# Tuning an antibody against a YozE SAM-like domain

The target is a YozE SAM-like domain-containing protein from Gammaproteobacteria.

Target sequence: MNEKTERYADEMFPSDYESWRYCIEGKCGQSLTPEFLQARIAILGDPHHEESRRFASLYGEPWREQVLAWFQRAADEAR

Starting antibody Fv, with heavy (HC) and light (LC) chains each numbered sequentially: VH: QVQLQESGPGLVKPSQTLSLTCSFSGFSPSTDVFWVGWIRQPSGKGLEWLAYISFTGTKKYNPSLKSRLTISKDTSKNQVSLKITSVTAADTAVYFCARLRVTYFDYWGQGTLVTVSS VL: DIQMTQSTSSLSASVGDRVTITCRASQRINIEVAWYQQKPGKAVKLLIYYASSLQSGVPSRFSGSGSGTDYTLTISSLQQEDFATYFCQQYSGGRYTFGQGTKLEIK

Predicted complex (target, then binder):
Amino acid sequence: MNEKTERYADEMFPSDYESWRYCIEGKCGQSLTPEFLQARIAILGDPHHEESRRFASLYGEPWREQVLAWFQRAADEAR
Amino acid sequence: QVQLQESGPGLVKPSQTLSLTCSFSGFSPSTDVFWVGWIRQPSGKGLEWLAYISFTGTKKYNPSLKSRLTISKDTSKNQVSLKITSVTAADTAVYFCARLRVTYFDYWGQGTLVTVSS
Amino acid sequence: DIQMTQSTSSLSASVGDRVTITCRASQRINIEVAWYQQKPGKAVKLLIYYASSLQSGVPSRFSGSGSGTDYTLTISSLQQEDFATYFCQQYSGGRYTFGQGTKLEIK
């Protein structure tokens, strides 16, 4: 068992973009396709959407905003 | 291709409401995940972010301006509007609208000067 | 609020010079930092986003770097058309703040 895998497995709130991206692509196996990224930005960018309200209620508005920014960064990199 | 243009009154008296309109083309906030924001610049000073509106009509305001700001959109006209109530000389500035990609503004209008004077 | 400070308000340089403009955040921030060019009577132009990513259509003589609290914009060989005012901008916590600007004057 390597230290990188254990480090990322312990982070519920990734501290930076690279850790967050590894959690999604590496741990969850989710490809960051343009379609997926556009959908995530649309949902998290709308604080009235049910998923956004649930996300903010569970994790806080500052975290929702940070994750939204990371989805936008991933979308910019996929261009 | 992406273009934004501000329009405003030029001159507004103190205590009145300042109304601005941003007309844009080359993107649609109803079908794209782009937002529109407003930024202002007093003469010889720095830039101050005022507000943004998302394609779903979600709004955010700079809290330093408290509740004097109202942002709205008219999707059918590709327009975003900003109102600032109870203006004073401190609201004299060039006002810009810009396309916002969550953390940065990638395309800006030319700006429109608004002077608050009696 | 996080303040962005551009300690140099005005800077003079000659065509061909290497110019560095700095911006300091009042606390550590992520690399969500952008740089803009402003010329009188013209739309503001995005140069750099995410601290170091070059916007499409911007000449490669422009570059950005930095992390934590210290960020820089560099023009590797100054051209006549580069005289302008340059602003940094940060994003954090759903808010946008700009540096005061650095006016670049060509000798």
């Amino acid at each position: 068992m390597n230290e990188k895998t254990e480090r990322y497995a312990d982070e519920m709130f990734p501290s930076d973009y690279e850790s967050w991206r590894y959690c999604i692509e590496g741990k969850c196996g989710q490809s960051l396709t343009p379609e997926f990224l556009q959908a995530r930005i649309a949902i998290l960018g709308d604080p009235h959407h049910e998923e956004s309200r649930r996300f903010a209620s569970l994790y806080g508005e500052p975290w929702r905003e940070q994750v939204l920014a990371w989805f936008q960064r991933a979308a910019d990199e996929a261009r | 291709q992406v273009q934004l243009q501000e329009s405003g009154p030029g001159l507004v008296k103190p205590s009145q409401t300042l109304s601005l309109t941003c007309s844009f083309s080359g993107f649609s906030p109803s079908t794209d995940v782009f937002w529109v924001g407003w930024i202002r610049q007093p003469s010889g000073k720095g830039l101050e972010w005022l507000a943004y509106i998302s394609f779903t009509g979600t709004k955010k305001y700079n809290p330093s301006l408290k509740s004097r700001l109202t942002i709205s959109k008219d999707t059918s006209k590709n327009q975003v509007s900003l109102k600032i109530t109870s203006v004073t000389a401190a609201d004299t500035a060039v006002y810009f609208c810009a396309r916002l990609r969550v953390t940065y503004f990638d395309y800006w209008g030319q700006g429109t000067l608004v002077t608050v004077s009696s | 609020d996080i303040q962005m400070t551009q300690s140099t308000s005005s800077l003079s340089a000659s065509v061909g010079d290497r110019v560095t403009i700095t911006c300091r955040a009042s606390q550590r921030i992520n690399i969500e930092v952008a740089w803009y060019q402003q010329k009188p009577g013209k739309a503001v132009k995005l140069l750099i986003y995410y601290a170091s990513s070059l916007q499409s259509g911007v000449p490669s003589r422009f570059s950005g770097s930095g992390s934590g609290t210290d960020y820089t914009l560099t023009i590797s060989s100054l051209q006549q058309e580069d005289f302008a005012t340059y602003f940094c901008q940060q994003y954090s916590g759903g808010r946008y703040t700009f540096g005061q600007g650095t006016k670049l004057e060509i000798k």

All structures and binding effects here are computed estimates, and confirming them would take experiments.

## Candidate 1: LC E32F

Q: Hypothetically, would LC E32F make this antibody worse or better at binding the target?

A: Worse, by prediction. The glutamate in CDR-L1 hydrogen-bonds to target Q66, which phenylalanine's side chain cannot do. The variant has no reliable modelled placement, so the lost bond is an inferred cause. The starting design remains the baseline, the best design so far.

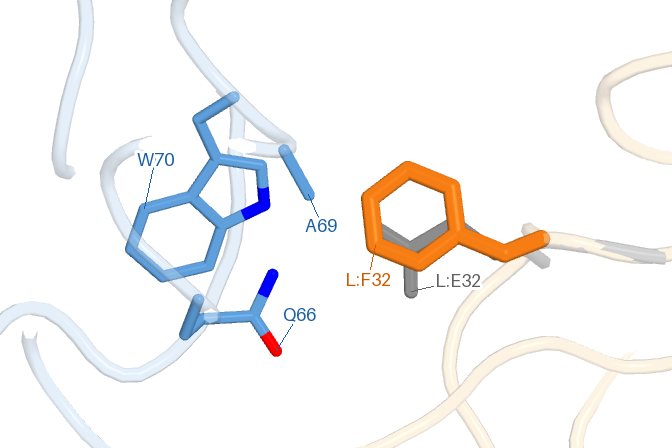
LC E32F overlaid on the baseline pose, with the old side chain gray, the new one orange, and target Q66, A69 and W70 blue. These views use one predicted model apiece and draw its polar contacts as dashes; a bond that most other predictions lack is treated as absent in the text.

## Candidate 2: HC T56H

Q: Does HC T56H impair binding to the target?

A: No; predicted binding stays about the same. Threonine in CDR-H2 rests against target D46, while histidine meets target A42 instead. Meanwhile, HC F55 loses its contact with A42, and HC T58 loses its hydrogen bond to D46. The gain and losses may cancel, and the baseline keeps threonine.

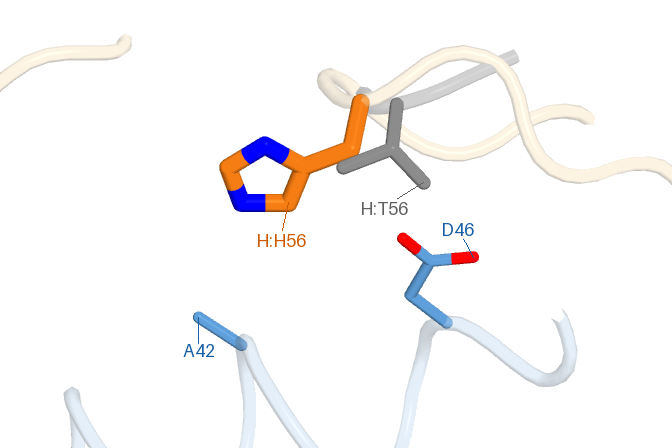
HC T56H beside target A42 and D46.

## Candidate 3: HC T103M

Q: Is HC T103M harmful or helpful to the complex?

A: Harmful, in the model. This CDR-H3 threonine lies against A69 on a target helix. The longer methionine may not fit so close to the helix, though the variant's position is too uncertain to tell. Threonine stays.

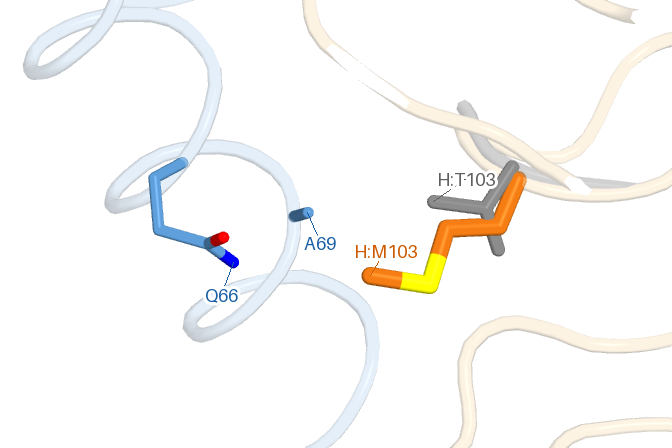
HC T103M overlaid on the baseline pose near target Q66 and A69.

## Candidate 4: HC T58S and LC E32I

Q: What's the verdict on HC T58S together with LC E32I?

A: Unfavourable, with weaker predicted binding. HC T58 hydrogen-bonds to target D46 and touches target P47, while LC E32 bonds to target Q66. Serine keeps a hydroxyl, whereas isoleucine has no polar group to offer. The pair yields no dependable structure, and this candidate cannot separate their effects. The baseline is unchanged.

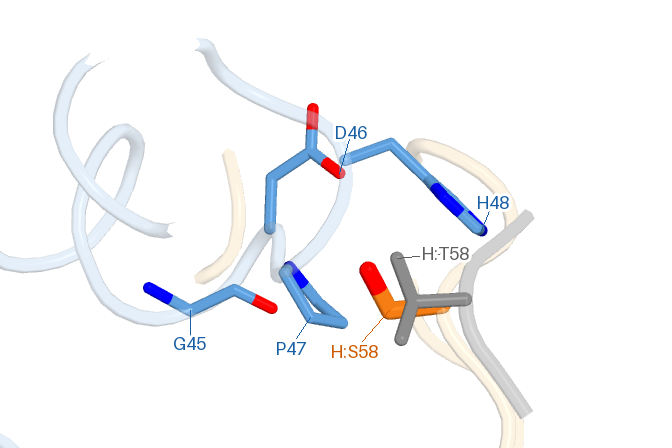
HC T58S overlaid on the baseline pose near target G45, D46, P47 and H48.

## Candidate 5: HC Y104E

Q: Would HC Y104E make the antibody a worse binder or a better one?

A: Far worse, by prediction. The CDR-H3 tyrosine hydrogen-bonds to target D76. Glutamate would replace that donor with a negative charge facing another acid. Repulsion is a plausible cause, although the variant cannot be placed with confidence. Tyrosine stays.

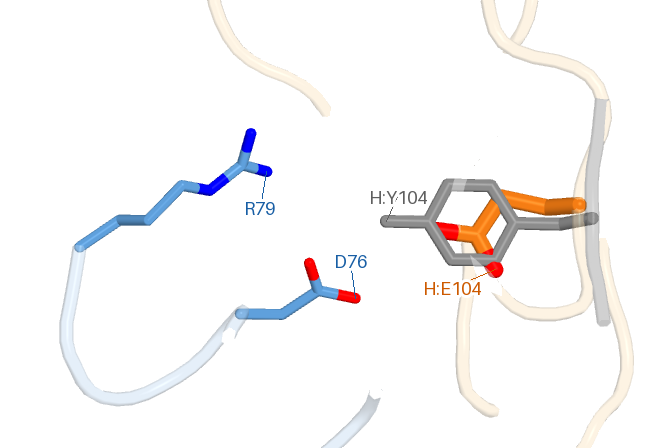
HC Y104E overlaid on the baseline pose near target D76 and R79.

## Candidate 6: LC E32L

Q: Does LC E32L impair binding?

A: Yes, binding is predicted to suffer. Leucine is close to glutamate in size but cannot keep the hydrogen bond to target Q66, and its own contacts are unresolved. Every candidate with a hydrophobic residue here has fallen behind, suggesting that polarity matters. The baseline keeps glutamate.

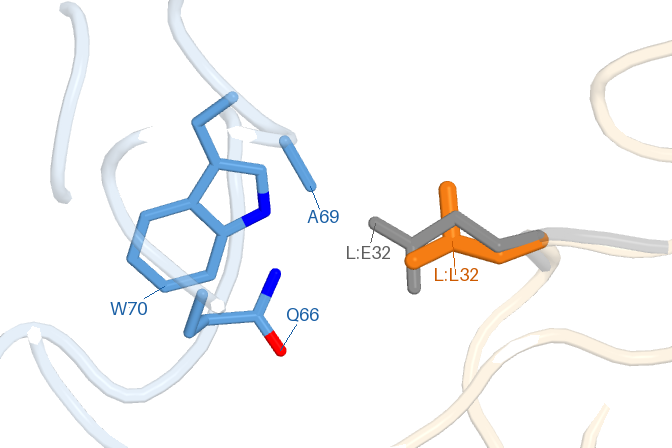
LC E32L overlaid on the baseline pose near target Q66, A69 and W70.

## Candidate 7: HC S54F

Q: Is HC S54F harmful or helpful to the complex?

A: Helpful, with a large predicted gain. Serine in CDR-H2 only grazes target G45, whereas phenylalanine lies across target A42, G45 and D46. Alanine and glycine leave the helix surface exposed, which probably suits a broad, flat ring. HC W35 also gains contact with target I41, while HC T103 loses touch with target A69. This candidate becomes the baseline.

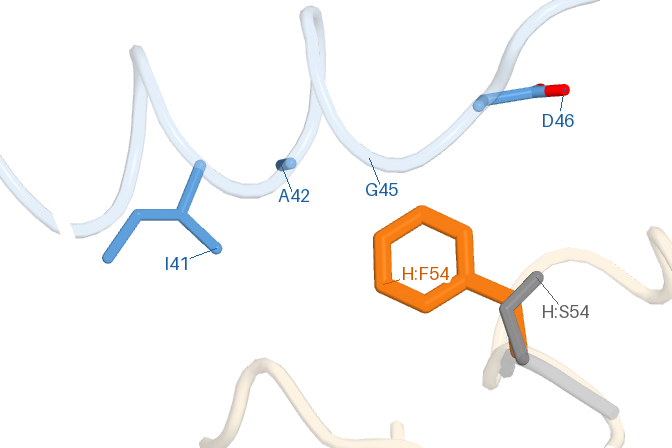
HC S54F beside target I41, A42, G45 and D46.

## Candidate 8: HC F54L

Q: What's the verdict on HC F54L?

A: Unfavourable, with much weaker computed binding. Leucine still meets target G45 and D46 but no longer reaches A42. Being hydrophobic is apparently not enough, and the ring's reach and shape seem to matter. Phenylalanine stays.

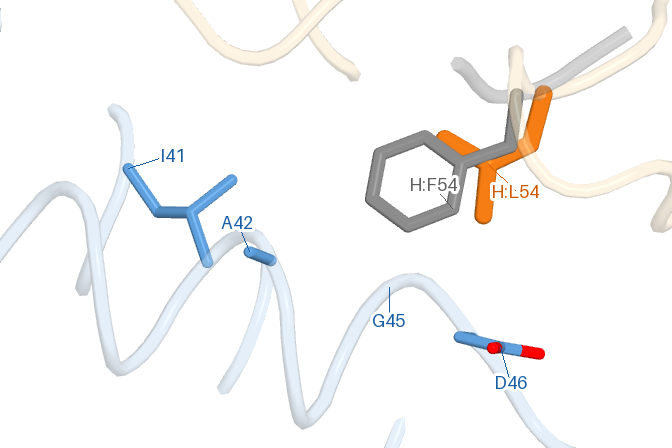
HC F54L beside target I41, A42, G45 and D46.

## Candidate 9: HC D32H

Q: Hypothetically, would HC D32H make binding worse or better?

A: Far worse, in the model. At this CDR-H1 position, aspartate and histidine both just brush target Q38, so the contacts do not explain the drop. The baseline keeps aspartate.

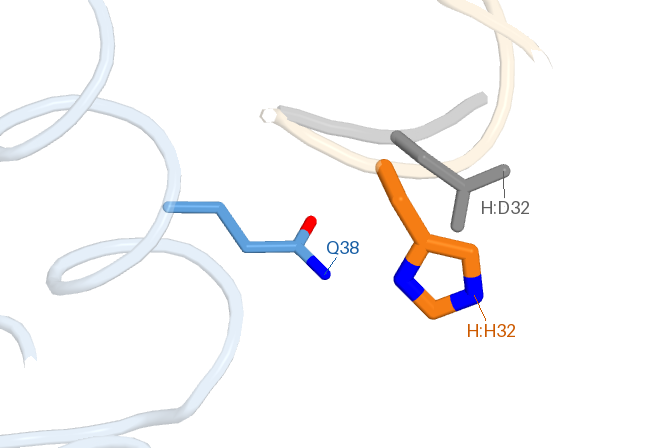
HC D32H beside target Q38.

## Candidate 10: LC Y50K

Q: Does LC Y50K impair binding to the target?

A: Yes, predicted binding is severely impaired. The CDR-L2 tyrosine lies against target R73 and D76, hydrogen-bonding to D76 and to the backbone of R73. Lysine could in principle pair with D76, but it lacks the ring and brings a positive charge near R73. That reasoning is tentative because the variant has no trustworthy placement. Tyrosine stays.

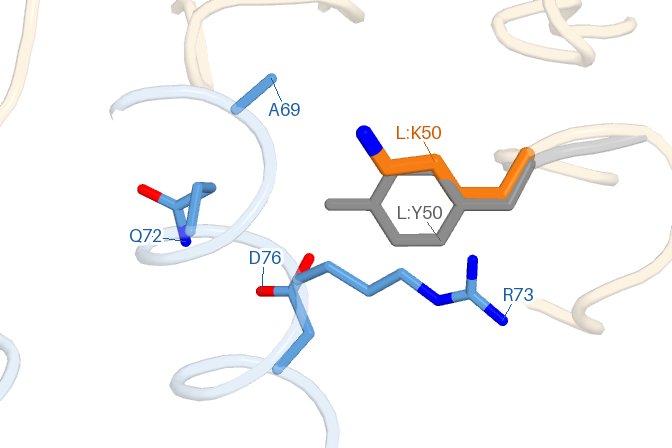
LC Y50K overlaid on the baseline pose near target A69, Q72, R73 and D76.

## Candidate 11: LC Q55E

Q: Is LC Q55E harmful or helpful to the complex?

A: Neither; the prediction is roughly neutral. Neither glutamine nor glutamate makes lasting contact with the target from this CDR-L2 position, which probably explains why the added charge matters little. The substitution is not carried forward.

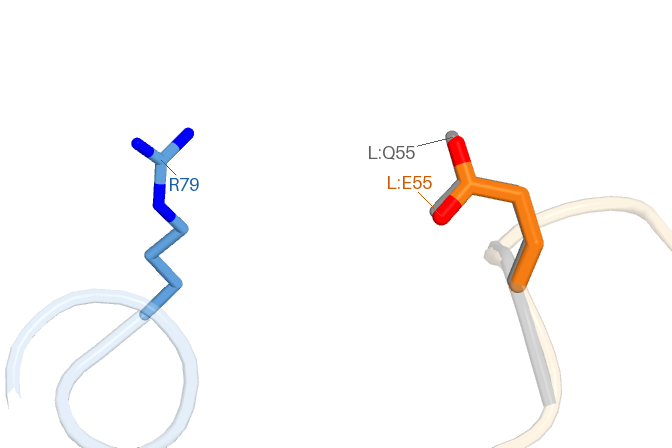
LC Q55E shown with target R79.

## Candidate 12: HC F54R

Q: What's the verdict on HC F54R?

A: Unfavourable, with far weaker binding expected. The ring covering target A42, G45 and D46 gives way to a flexible, charged side chain, and the modelled complex becomes uncertain. Any attraction to D46 seems unable to make up for the ring's packing. The baseline keeps phenylalanine.

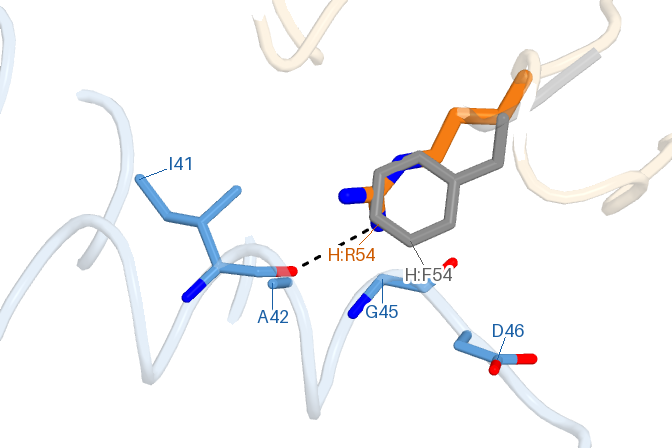
HC F54R shown with target I41, A42, G45 and D46.

## Candidate 13: HC T58S

Q: Would HC T58S on its own make binding worse or better?

A: Better, by prediction. In the current baseline, threonine touches P47 and H48 in a target loop, while serine touches only P47. Dropping a methyl group may let CDR-H2 sit more comfortably against that loop. This casts suspicion on LC E32I in candidate 4, though the baseline has changed since then. HC S58 joins the baseline.

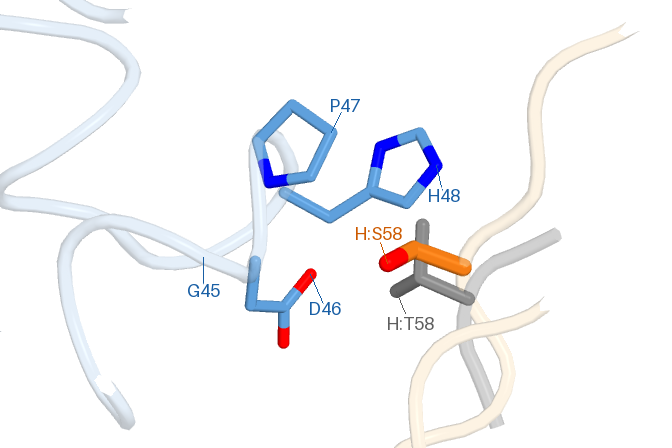
HC T58S beside target G45, D46, P47 and H48.

## Candidate 14: HC P29F and LC I31D

Q: Do HC P29F and LC I31D together impair binding?

A: No, they improve predicted binding. HC position 29 has no persistent target contact before or after. LC I31 skims target R73, while the new aspartate has no stable partner on the target. Elsewhere, HC T56 gains packing against target D46.

A reshaped CDR-H1 or longer-range attraction between LC D31 and target R73 could contribute, but the contacts do not settle it, and neither substitution can take the credit alone. Both enter the baseline.

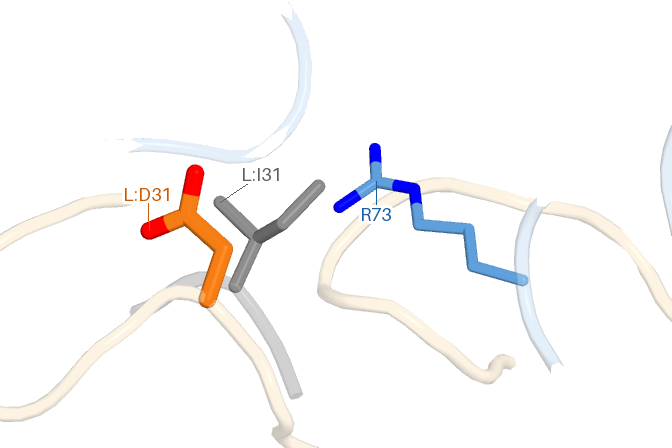
LC I31D shown with target R73.

## Candidate 15: HC S58R

Q: Is HC S58R harmful or helpful to the complex?

A: Harmful, in the model. Where serine touches only target P47, arginine spreads over D46, P47 and H48 and hydrogen-bonds to H48. However, HC T56 loses its packing against target D46. Fitting a long, charged side chain beside this loop may cost more than the added contacts return. Serine stays.

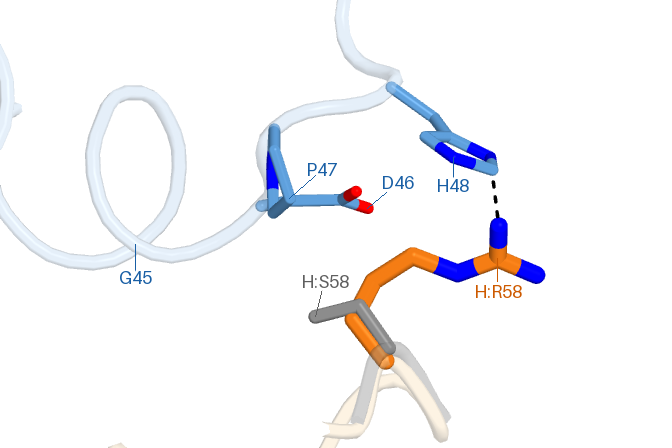
HC S58R beside target G45, D46, P47 and H48.

## Candidate 16: HC R101A

Q: What's the verdict on HC R101A?

A: Unfavourable, with much weaker predicted binding. This CDR-H3 arginine leans on target Q72 while sitting near the like charge of target R79. Alanine would relieve that repulsion but also remove most of the side chain. The lost packing may matter more, though no reliable structure of the variant confirms it. Arginine stays.

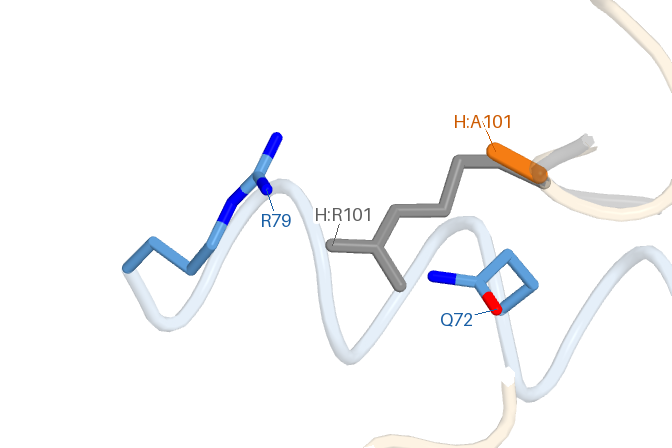
HC R101A overlaid on the baseline pose near target Q72 and R79.

## Candidate 17: LC Q55A and LC G93D

Q: Hypothetically, would LC Q55A with LC G93D make binding worse or better?

A: Neither better nor worse, by prediction. LC position 55 still has no lasting target contact. In CDR-L3, glycine only grazes target E65, and aspartate lightly brushes target P62 and E65. Both positions appear peripheral, and the baseline is unchanged.

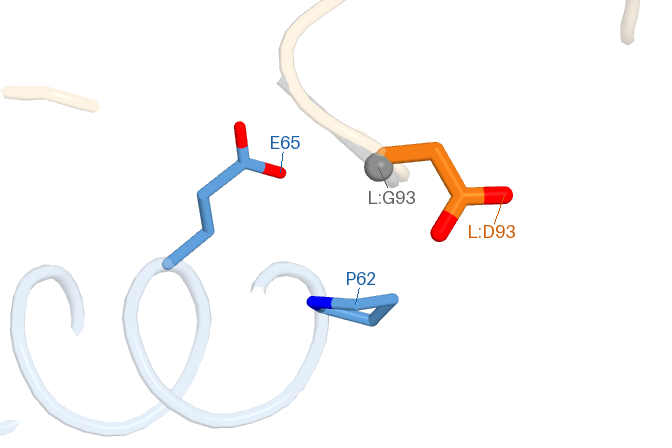
LC G93D beside target P62 and E65.

## The final design

The best design overall is candidate 14, which carries HC P29F, HC S54F, HC T58S and LC I31D. It is predicted to bind far better than the start, and its interface is modelled with confidence.

Final sequence: VH: QVQLQESGPGLVKPSQTLSLTCSFSGFSFSTDVFWVGWIRQPSGKGLEWLAYIFFTGSKKYNPSLKSRLTISKDTSKNQVSLKITSVTAADTAVYFCARLRVTYFDYWGQGTLVTVSS VL: DIQMTQSTSSLSASVGDRVTITCRASQRINDEVAWYQQKPGKAVKLLIYYASSLQSGVPSRFSGSGSGTDYTLTISSLQQEDFATYFCQQYSGGRYTFGQGTKLEIK

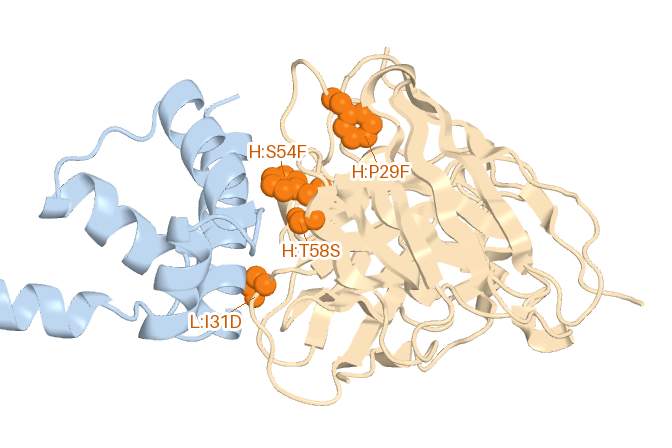
The final complex, with the target pale blue, the antibody pale orange, and side chains that differ from the start as orange spheres.

## What this target wants from a binder

The predictions favour hydrophobic cover for the target helix running through Q38 to G45. Phenylalanine at HC 54 does far better than serine, leucine or arginine, and HC V33, W35 and F55 complete the patch. At the adjoining loop, a small serine at HC 58 is preferred against target P47, while HC T56 hydrogen-bonds to target D46.

Along the helical stretch from target E65 to D76, the favoured design mixes packing with polar bonds. Tyrosines at HC 104 and LC 50 bond to target D76, the long HC R101 rests on target Q72, and HC V102 covers target L68, A69 and Q72. The polar LC N30 and E32 engage target Q66, while target E65 takes a salt bridge from HC K60 and a backbone hydrogen bond from LC G94. HC F29 and LC D31 are favoured as a pair, despite making no steady target contact.

The predictions argue against hydrophobic residues at LC 32, arginine at HC 58, methionine at HC 103, alanine at HC 101, and swapping HC Y104 for glutamate or LC Y50 for lysine. They also disfavour histidine in place of HC D32, even though that residue hardly meets the target.